User: The target is the bacterial ribonuclease P protein component.

Target sequence: MLPRTARLRKRHEFERAYQQGRRVRMATFTIYVYPRRDEQPTRIGIVAGRRFDTHVRRNRVKRRLRAACRALLPHLPMGYDMVLVAHPSALNAPFEQIQRELSLALRQLHILKAEGGTPL

Starting minibinder sequence: SEEDRQDALDMAEFLIELARQGEVEFGFNLHTSYRDDNADKPELRPIFREAFAEIDRIEAELAAQ

Predicted complex (target, then binder):
Amino acid sequence: MLPRTARLRKRHEFERAYQQGRRVRMATFTIYVYPRRDEQPTRIGIVAGRRFDTHVRRNRVKRRLRAACRALLPHLPMGYDMVLVAHPSALNAPFEQIQRELSLALRQLHILKAEGGTPL
Amino acid sequence: SEEDRQDALDMAEFLIELARQGEVEFGFNLHTSYRDDNADKPELRPIFREAFAEIDRIEAELAAQ
């Protein structure tokens, strides 16, 4: 589970990320990233919507994406708001694929250092 | 709490605005997800129910255009 200080909660946080953030589409999710340009912790919101037909499936995919984000938290710089919108494939994709795609997306956005990574 | 209620009302307004702008899929996805995250707060259910109903109506109107 993501700590409370690393969760998006408020309308304006989701609004800025969706409307003004940079967007990267991966197979298991799409991510929207807004640079706040401040010294507060990076906050992450996970969205699993109507493409998942049950609450159980939505909760499962959100847990998988939260776990991937939690694993990267120590490596994330401060000052970003991120919204991940789950794709159906995230429900059963290998967890390592979700981790790889998250790292790749953040390298494309120049948030993680691009060591041996895929060009933009 | 009153803060939770105000947060839910703010989010509902945002999601309805997204639906009016034609961002209906994102609006439904976010609202469904937000409702799930607040399932332990039954006092918020009327807010979510009313927002879903309005978003459904807007989606139907856009699909008919």

All structures and binding effects discussed here are computed predictions, not experimental measurements.

Is the binder's p.Asn29Ala variant predicted to be worse at binding the target than the starting design?

Expert: No, it is predicted to be about equivalent. Asn29, in the binder's second helix, rests against target Gly49 and hydrogen bonds to the backbone of Arg50. Alanine gives up those contacts and sits against target Val47 and Ala48. Nearby, binder Thr32 gains a hydrogen bond to the backbone of Ala48, while binder Ser33 loses its hydrogen bonding to target Lys62. Gains and losses may simply cancel. The starting design remains the template, meaning the best design so far, on which each edit is made.

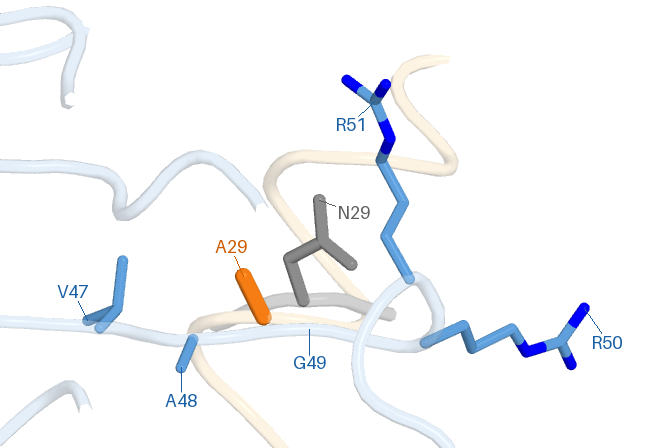
The p.Asn29Ala edit, with the old side chain in gray, the new one in orange and target residues Val47 to Arg51 in blue. Each close-up shows one of several predicted models, with close polar atoms joined by dashes; some don't hold up in repeat predictions, and the text doesn't count them.

User: Does p.Thr32Leu weaken predicted binding?

Expert: No, the prediction is that it strengthens it. Thr32, in the binder's second helix, touches target Gly49 and Arg58. Leucine keeps both and also reaches Arg50, although binder Phe26 slips off target Val85. The longer nonpolar side chain probably suits the hydrocarbon stems of these arginines. This design becomes the template.

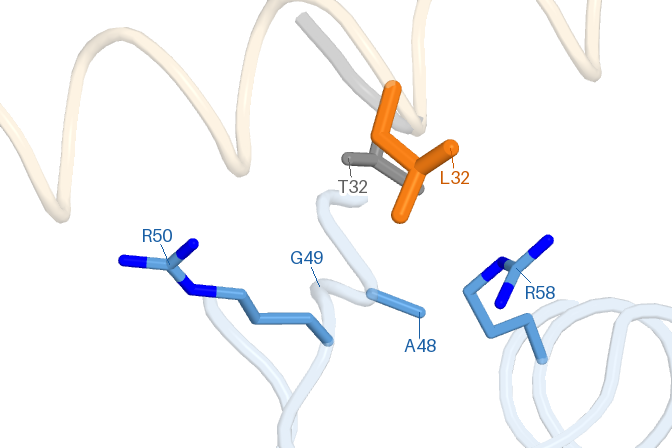
The p.Thr32Leu edit beside target Ala48, Gly49, Arg50 and Arg58.

User: Do p.Glu3Arg, p.Asp7Trp and p.Asn29Leu together do anything to binding at all?

Expert: Yes, they greatly weaken predicted binding. In the template's first helix, Glu3 forms a salt bridge with target Lys10, and Asp7 pairs with target Arg9 and Lys10. The edits remove both acids, along with the Asn29 side chain that bonds to the target's backbone. The variant cannot be placed reliably, so its contacts are unknown. Lost charge pairing is a plausible cause, but no single edit can be blamed.

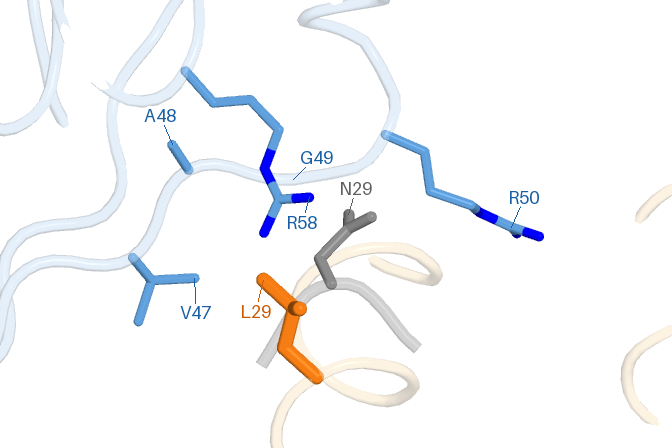
The p.Asn29Leu edit near target Val47 to Arg50 and Arg58.

User: Is the p.Phe28Asp variant worse at binding than the template?

Expert: Yes, it is predicted to be far worse. Phe28, in the binder's second helix, lies against target Arg50, and with aspartate no dependable bound arrangement emerges. An acid might seem a natural partner for arginine, but the result suggests that the ring's broad surface matters more here.

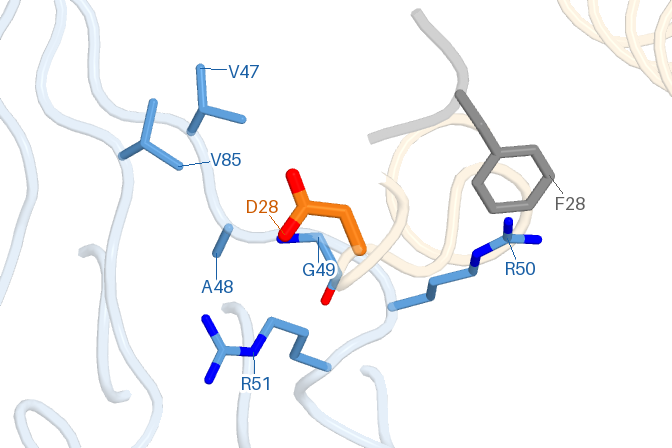
The p.Phe28Asp variant laid onto the template's pose, with target Val47 to Arg51 and Val85.

User: Does p.Asp37Gln weaken binding?

Expert: Yes, predicted binding drops sharply. Asp37, in the binder's second helix, forms salt bridges with target Lys62 and Arg66. Glutamine can hydrogen bond but carries no charge, and the variant's position on the target becomes uncertain. This basic patch appears to need a negative partner.

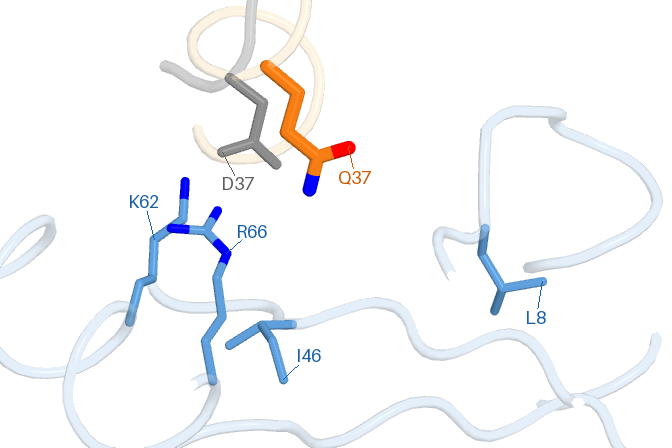
The p.Asp37Gln edit with target Leu8, Ile46, Lys62 and Arg66.

User: Does p.Phe28His have any effect on binding?

Expert: Yes, it is expected to weaken it. Histidine still leans on target Arg50, as phenylalanine does, while binder Asp4 loses a salt bridge to target Arg9. The smaller, more polar ring may cover the arginine less well, though the contacts alone do not establish that. The template keeps Phe28.

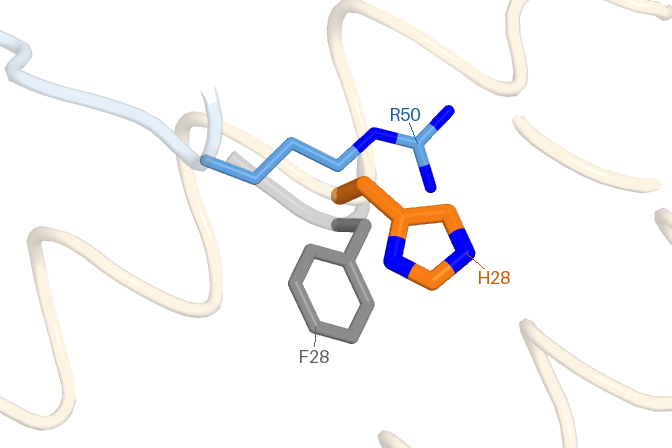
The p.Phe28His edit next to target Arg50.

User: Does the p.Phe14Leu design bind worse than the template?

Expert: Yes, it is modelled as much worse. The binder's Phe14, in the first helix, nestles against Arg11, Phe14 and Glu15 of the target. With leucine there is no trustworthy model of the complex. Since leucine is also hydrophobic, the position seems to depend on the size or flatness of an aromatic ring.

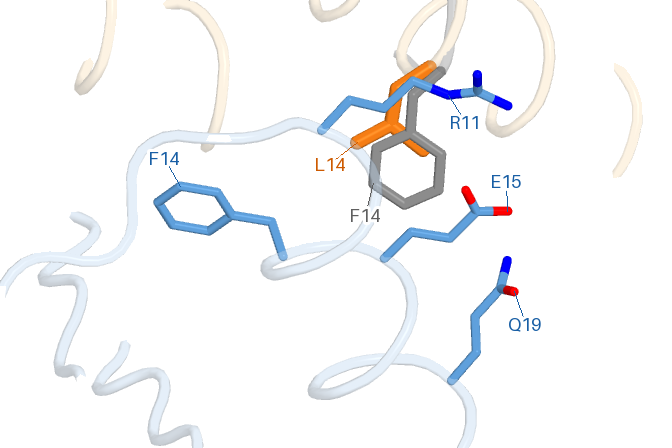
The binder's p.Phe14Leu edit facing target Arg11, Phe14, Glu15 and Gln19.

User: On the present template, which carries Leu32, does p.Asn29Ala weaken binding?

Expert: No, here it strengthens predicted binding. Alanine again trades asparagine's contacts with target Gly49 and Arg50 for Val47 and Ala48. This time binder Phe26 also gains contact with target Val83 and Val85. Binder Ser33 settles against target Lys62 while shedding some hydrogen bonding, and binder Asp4 loses its salt bridge to target Arg9.

The small side chain may let the helix sit more snugly on the target's valines. The same edit is neutral alongside Thr32, so its value evidently depends on its neighbor. Ala29 joins the template.

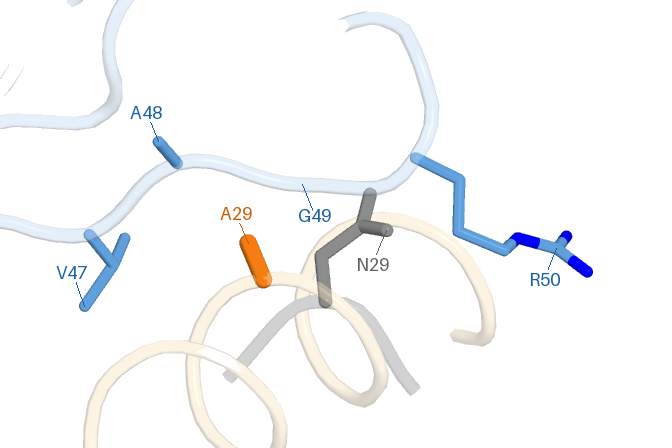
The p.Asn29Ala edit with target Val47, Ala48, Gly49 and Arg50.

User: Does p.Ile55Leu do anything to binding at all?

Expert: Yes, it improves computed binding. Position 55 lies in the binder's third helix, where neither residue has a lasting contact with the target. The only interface change is that binder Ala29 stops touching target Ala48, which does not explain the gain. Leucine may favor the helix or pack better within the binder. Leu55 is carried forward.

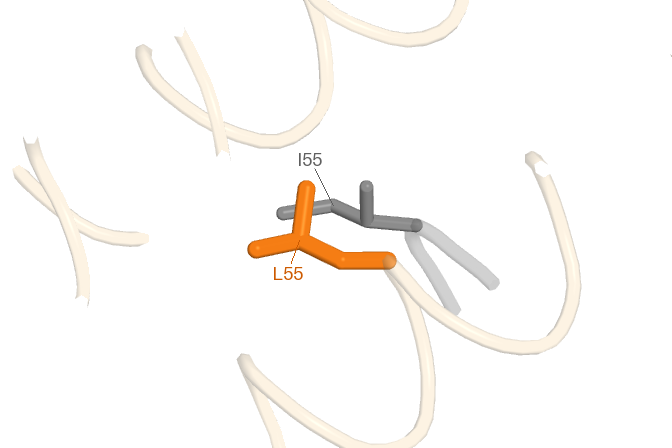
The p.Ile55Leu edit, with no target residue close enough to be drawn.

User: Is a design with p.Glu3Trp, p.Phe26Leu and p.Arg35Ile worse at binding than the template?

Expert: Yes, it is predicted to be far worse. Tryptophan forfeits Glu3's salt bridge with target Lys10 and finds no stable partner. In the second helix, Leu26 keeps phenylalanine's contact with target Tyr18 but loses Val85. Ile35 removes a positive charge near target Arg58 without making a contact of its own, and binder Met11 parts from target Arg11. Any relief from repulsion seems outweighed by the losses, although the edits' effects cannot be separated.

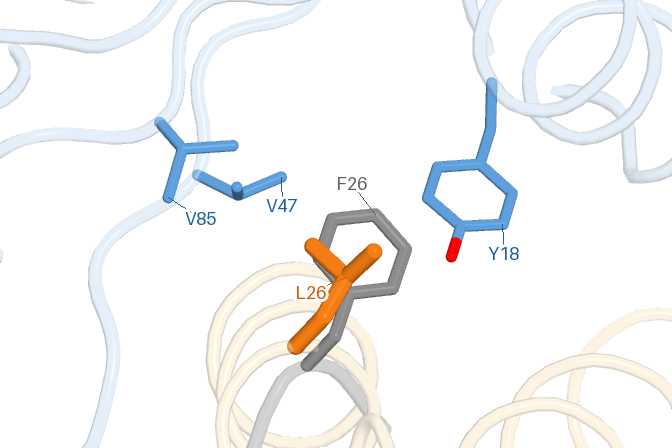
The p.Phe26Leu edit with target Tyr18, Val47 and Val85.

User: Does p.Arg45Lys weaken binding?

Expert: No, predicted binding looks unaffected. Neither residue at this third-helix position engages the target consistently, and the positive charge is preserved. Binder Asp7 picks up a salt bridge with target Arg9, with no evident benefit. The template retains Arg45.

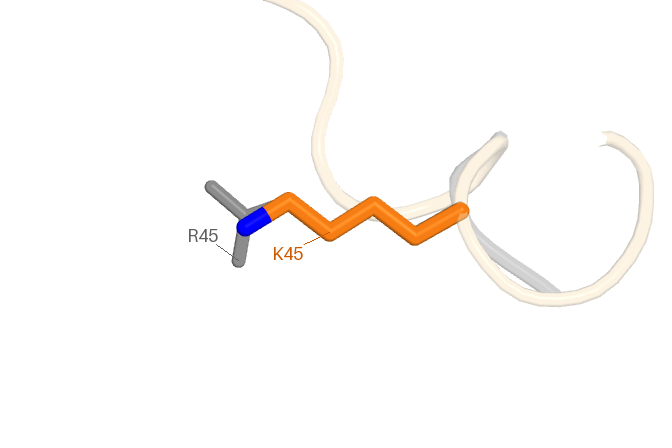
The p.Arg45Lys edit, with no target residue near enough to appear.

User: Do p.Ala12Lys, p.Phe14Tyr and p.Asp56Lys together change binding at all?

Expert: Yes, they are predicted to strengthen it. In the binder's first helix, Lys12, like alanine before it, makes no persistent target contact. Tyr14 stays against target Arg11 and Glu15 but loses the target's Phe14. In the third helix, Lys56 replaces an unengaged aspartate and brings a positive charge near target Arg50, which is normally unfavorable. Elsewhere, binder Phe26 gains target Val47, while binder Met11 and Glu13 let go of target Arg11.

These contacts do not clearly account for the improvement, and no edit can be credited alone. All three enter the template.

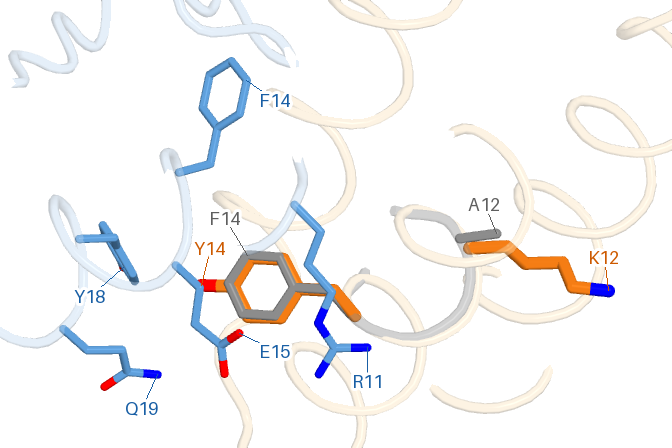
The binder's p.Phe14Tyr and p.Ala12Lys edits with target Arg11, Phe14, Glu15, Tyr18 and Gln19.

User: Is the p.Phe26His variant a poorer binder than the template?

Expert: Yes, its modelled binding is worse. Binder Phe26 sits on a hydrophobic patch formed by target Tyr18, Val47, Val83 and Val85, of which histidine retains only Tyr18. Binder Leu18 and Glu23 also lose their packing against that tyrosine, and binder Ala29 leaves target Val47. A smaller, polar ring is probably a poor match for the valines.

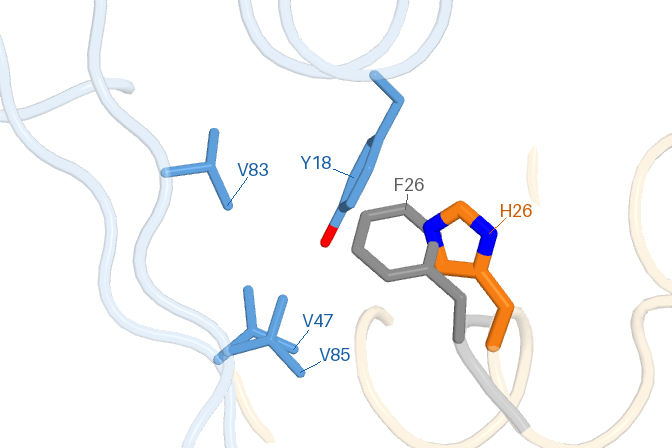
The p.Phe26His edit among target Tyr18, Val47, Val83 and Val85.

User: Does p.Asp36Tyr weaken binding?

Expert: Yes, the predicted loss is large. In the template's second helix, Asp36 only grazes target His55, Arg58, Asn59 and Lys62, yet the tyrosine variant has no reliable placement. Such light contacts do not explain the drop by themselves. A small acid may suit these basic surroundings, or the bulky ring may not fit.

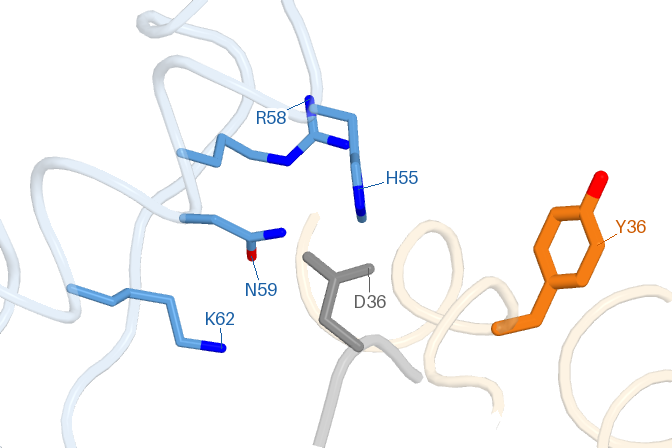
The p.Asp36Tyr variant laid onto the template's pose, with target His55, Arg58, Asn59 and Lys62.

User: Does p.Phe26Ile make any difference to binding?

Expert: Yes, it weakens predicted binding. Isoleucine holds on to target Tyr18 and Val85 but misses Val47 and Val83, which phenylalanine reaches. Packing is also lost between binder Glu23 and target Tyr18, and between binder Ser33 and target Lys62. Being nonpolar is apparently not enough without the reach to span the patch, and Phe26 stays.

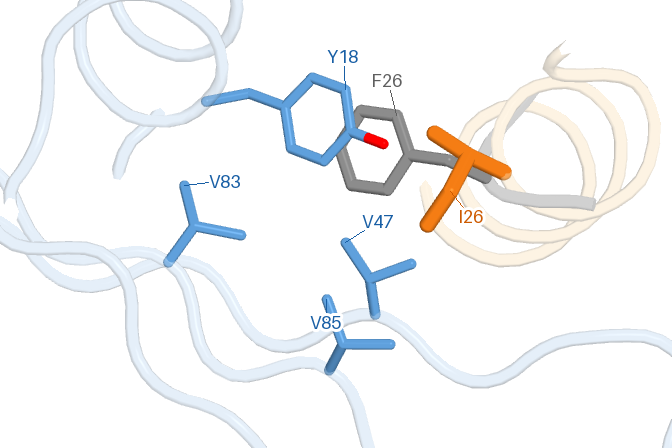
The p.Phe26Ile edit with target Tyr18, Val47, Val83 and Val85.

User: Is the p.Phe28Tyr variant worse at binding than the template?

Expert: No, the two are computed to be roughly equivalent. Tyrosine lies against target Arg50 just as phenylalanine does. Binder Ala29 and Leu32 regain target Ala48 and Gly49 respectively, and binder Lys56 is no longer close to Arg50, without a net gain. Keeping the six-membered ring may be why tyrosine is tolerated where histidine and aspartate are not. The template is unchanged.

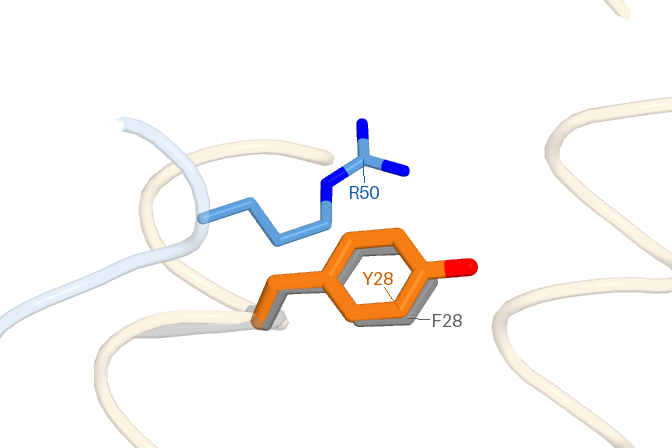
The p.Phe28Tyr edit beside target Arg50.

User: Which design is best overall?

Expert: It is the template carrying p.Ala12Lys, p.Phe14Tyr, p.Asn29Ala, p.Thr32Leu, p.Ile55Leu and p.Asp56Lys. It is predicted to bind far better than the starting design, and its interface is modelled with confidence.

Final sequence: SEEDRQDALDMKEYLIELARQGEVEFGFALHLSYRDDNADKPELRPIFREAFAELKRIEAELAAQ

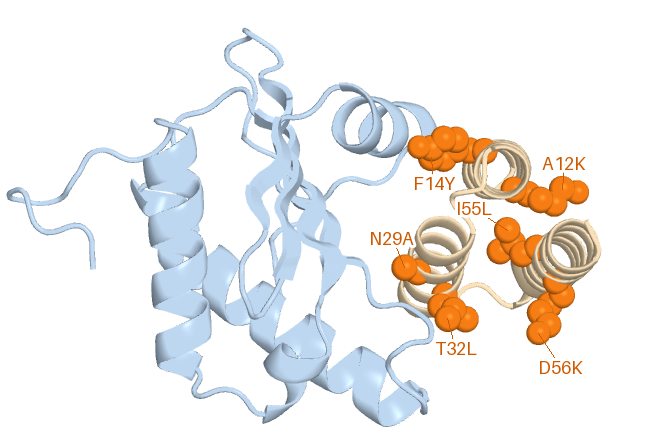
The whole final complex, with the target in pale blue, the binder in pale orange and the side chains that differ from the start as orange spheres.

User: What does this target want from a binder?

Expert: The predictions favor aromatic rings supported by well-placed acids. Binder position 26 does best with phenylalanine, spanning target Tyr18, Val47, Val83 and Val85. Position 28 takes phenylalanine or tyrosine against target Arg50. Position 14 also favors an aromatic ring, against target Arg11 and Glu15, although tyrosine appears there only alongside other edits.

They also favor keeping binder Asp37 opposite target Lys62 and Arg66, with Asp36 beside it. Binder Glu3 and Asp7 pair with target Lys10 and look worth keeping, though that evidence comes from combined edits. Leucine at 32 helps, as do a small alanine at 29 once Leu32 is present and leucine at 55, away from the interface.

The predictions argue against smaller or nonaromatic replacements for the rings, even hydrophobic ones, and against removing acids that face the target's basic patches. They also caution against trading a ring for an acid merely because an arginine is nearby.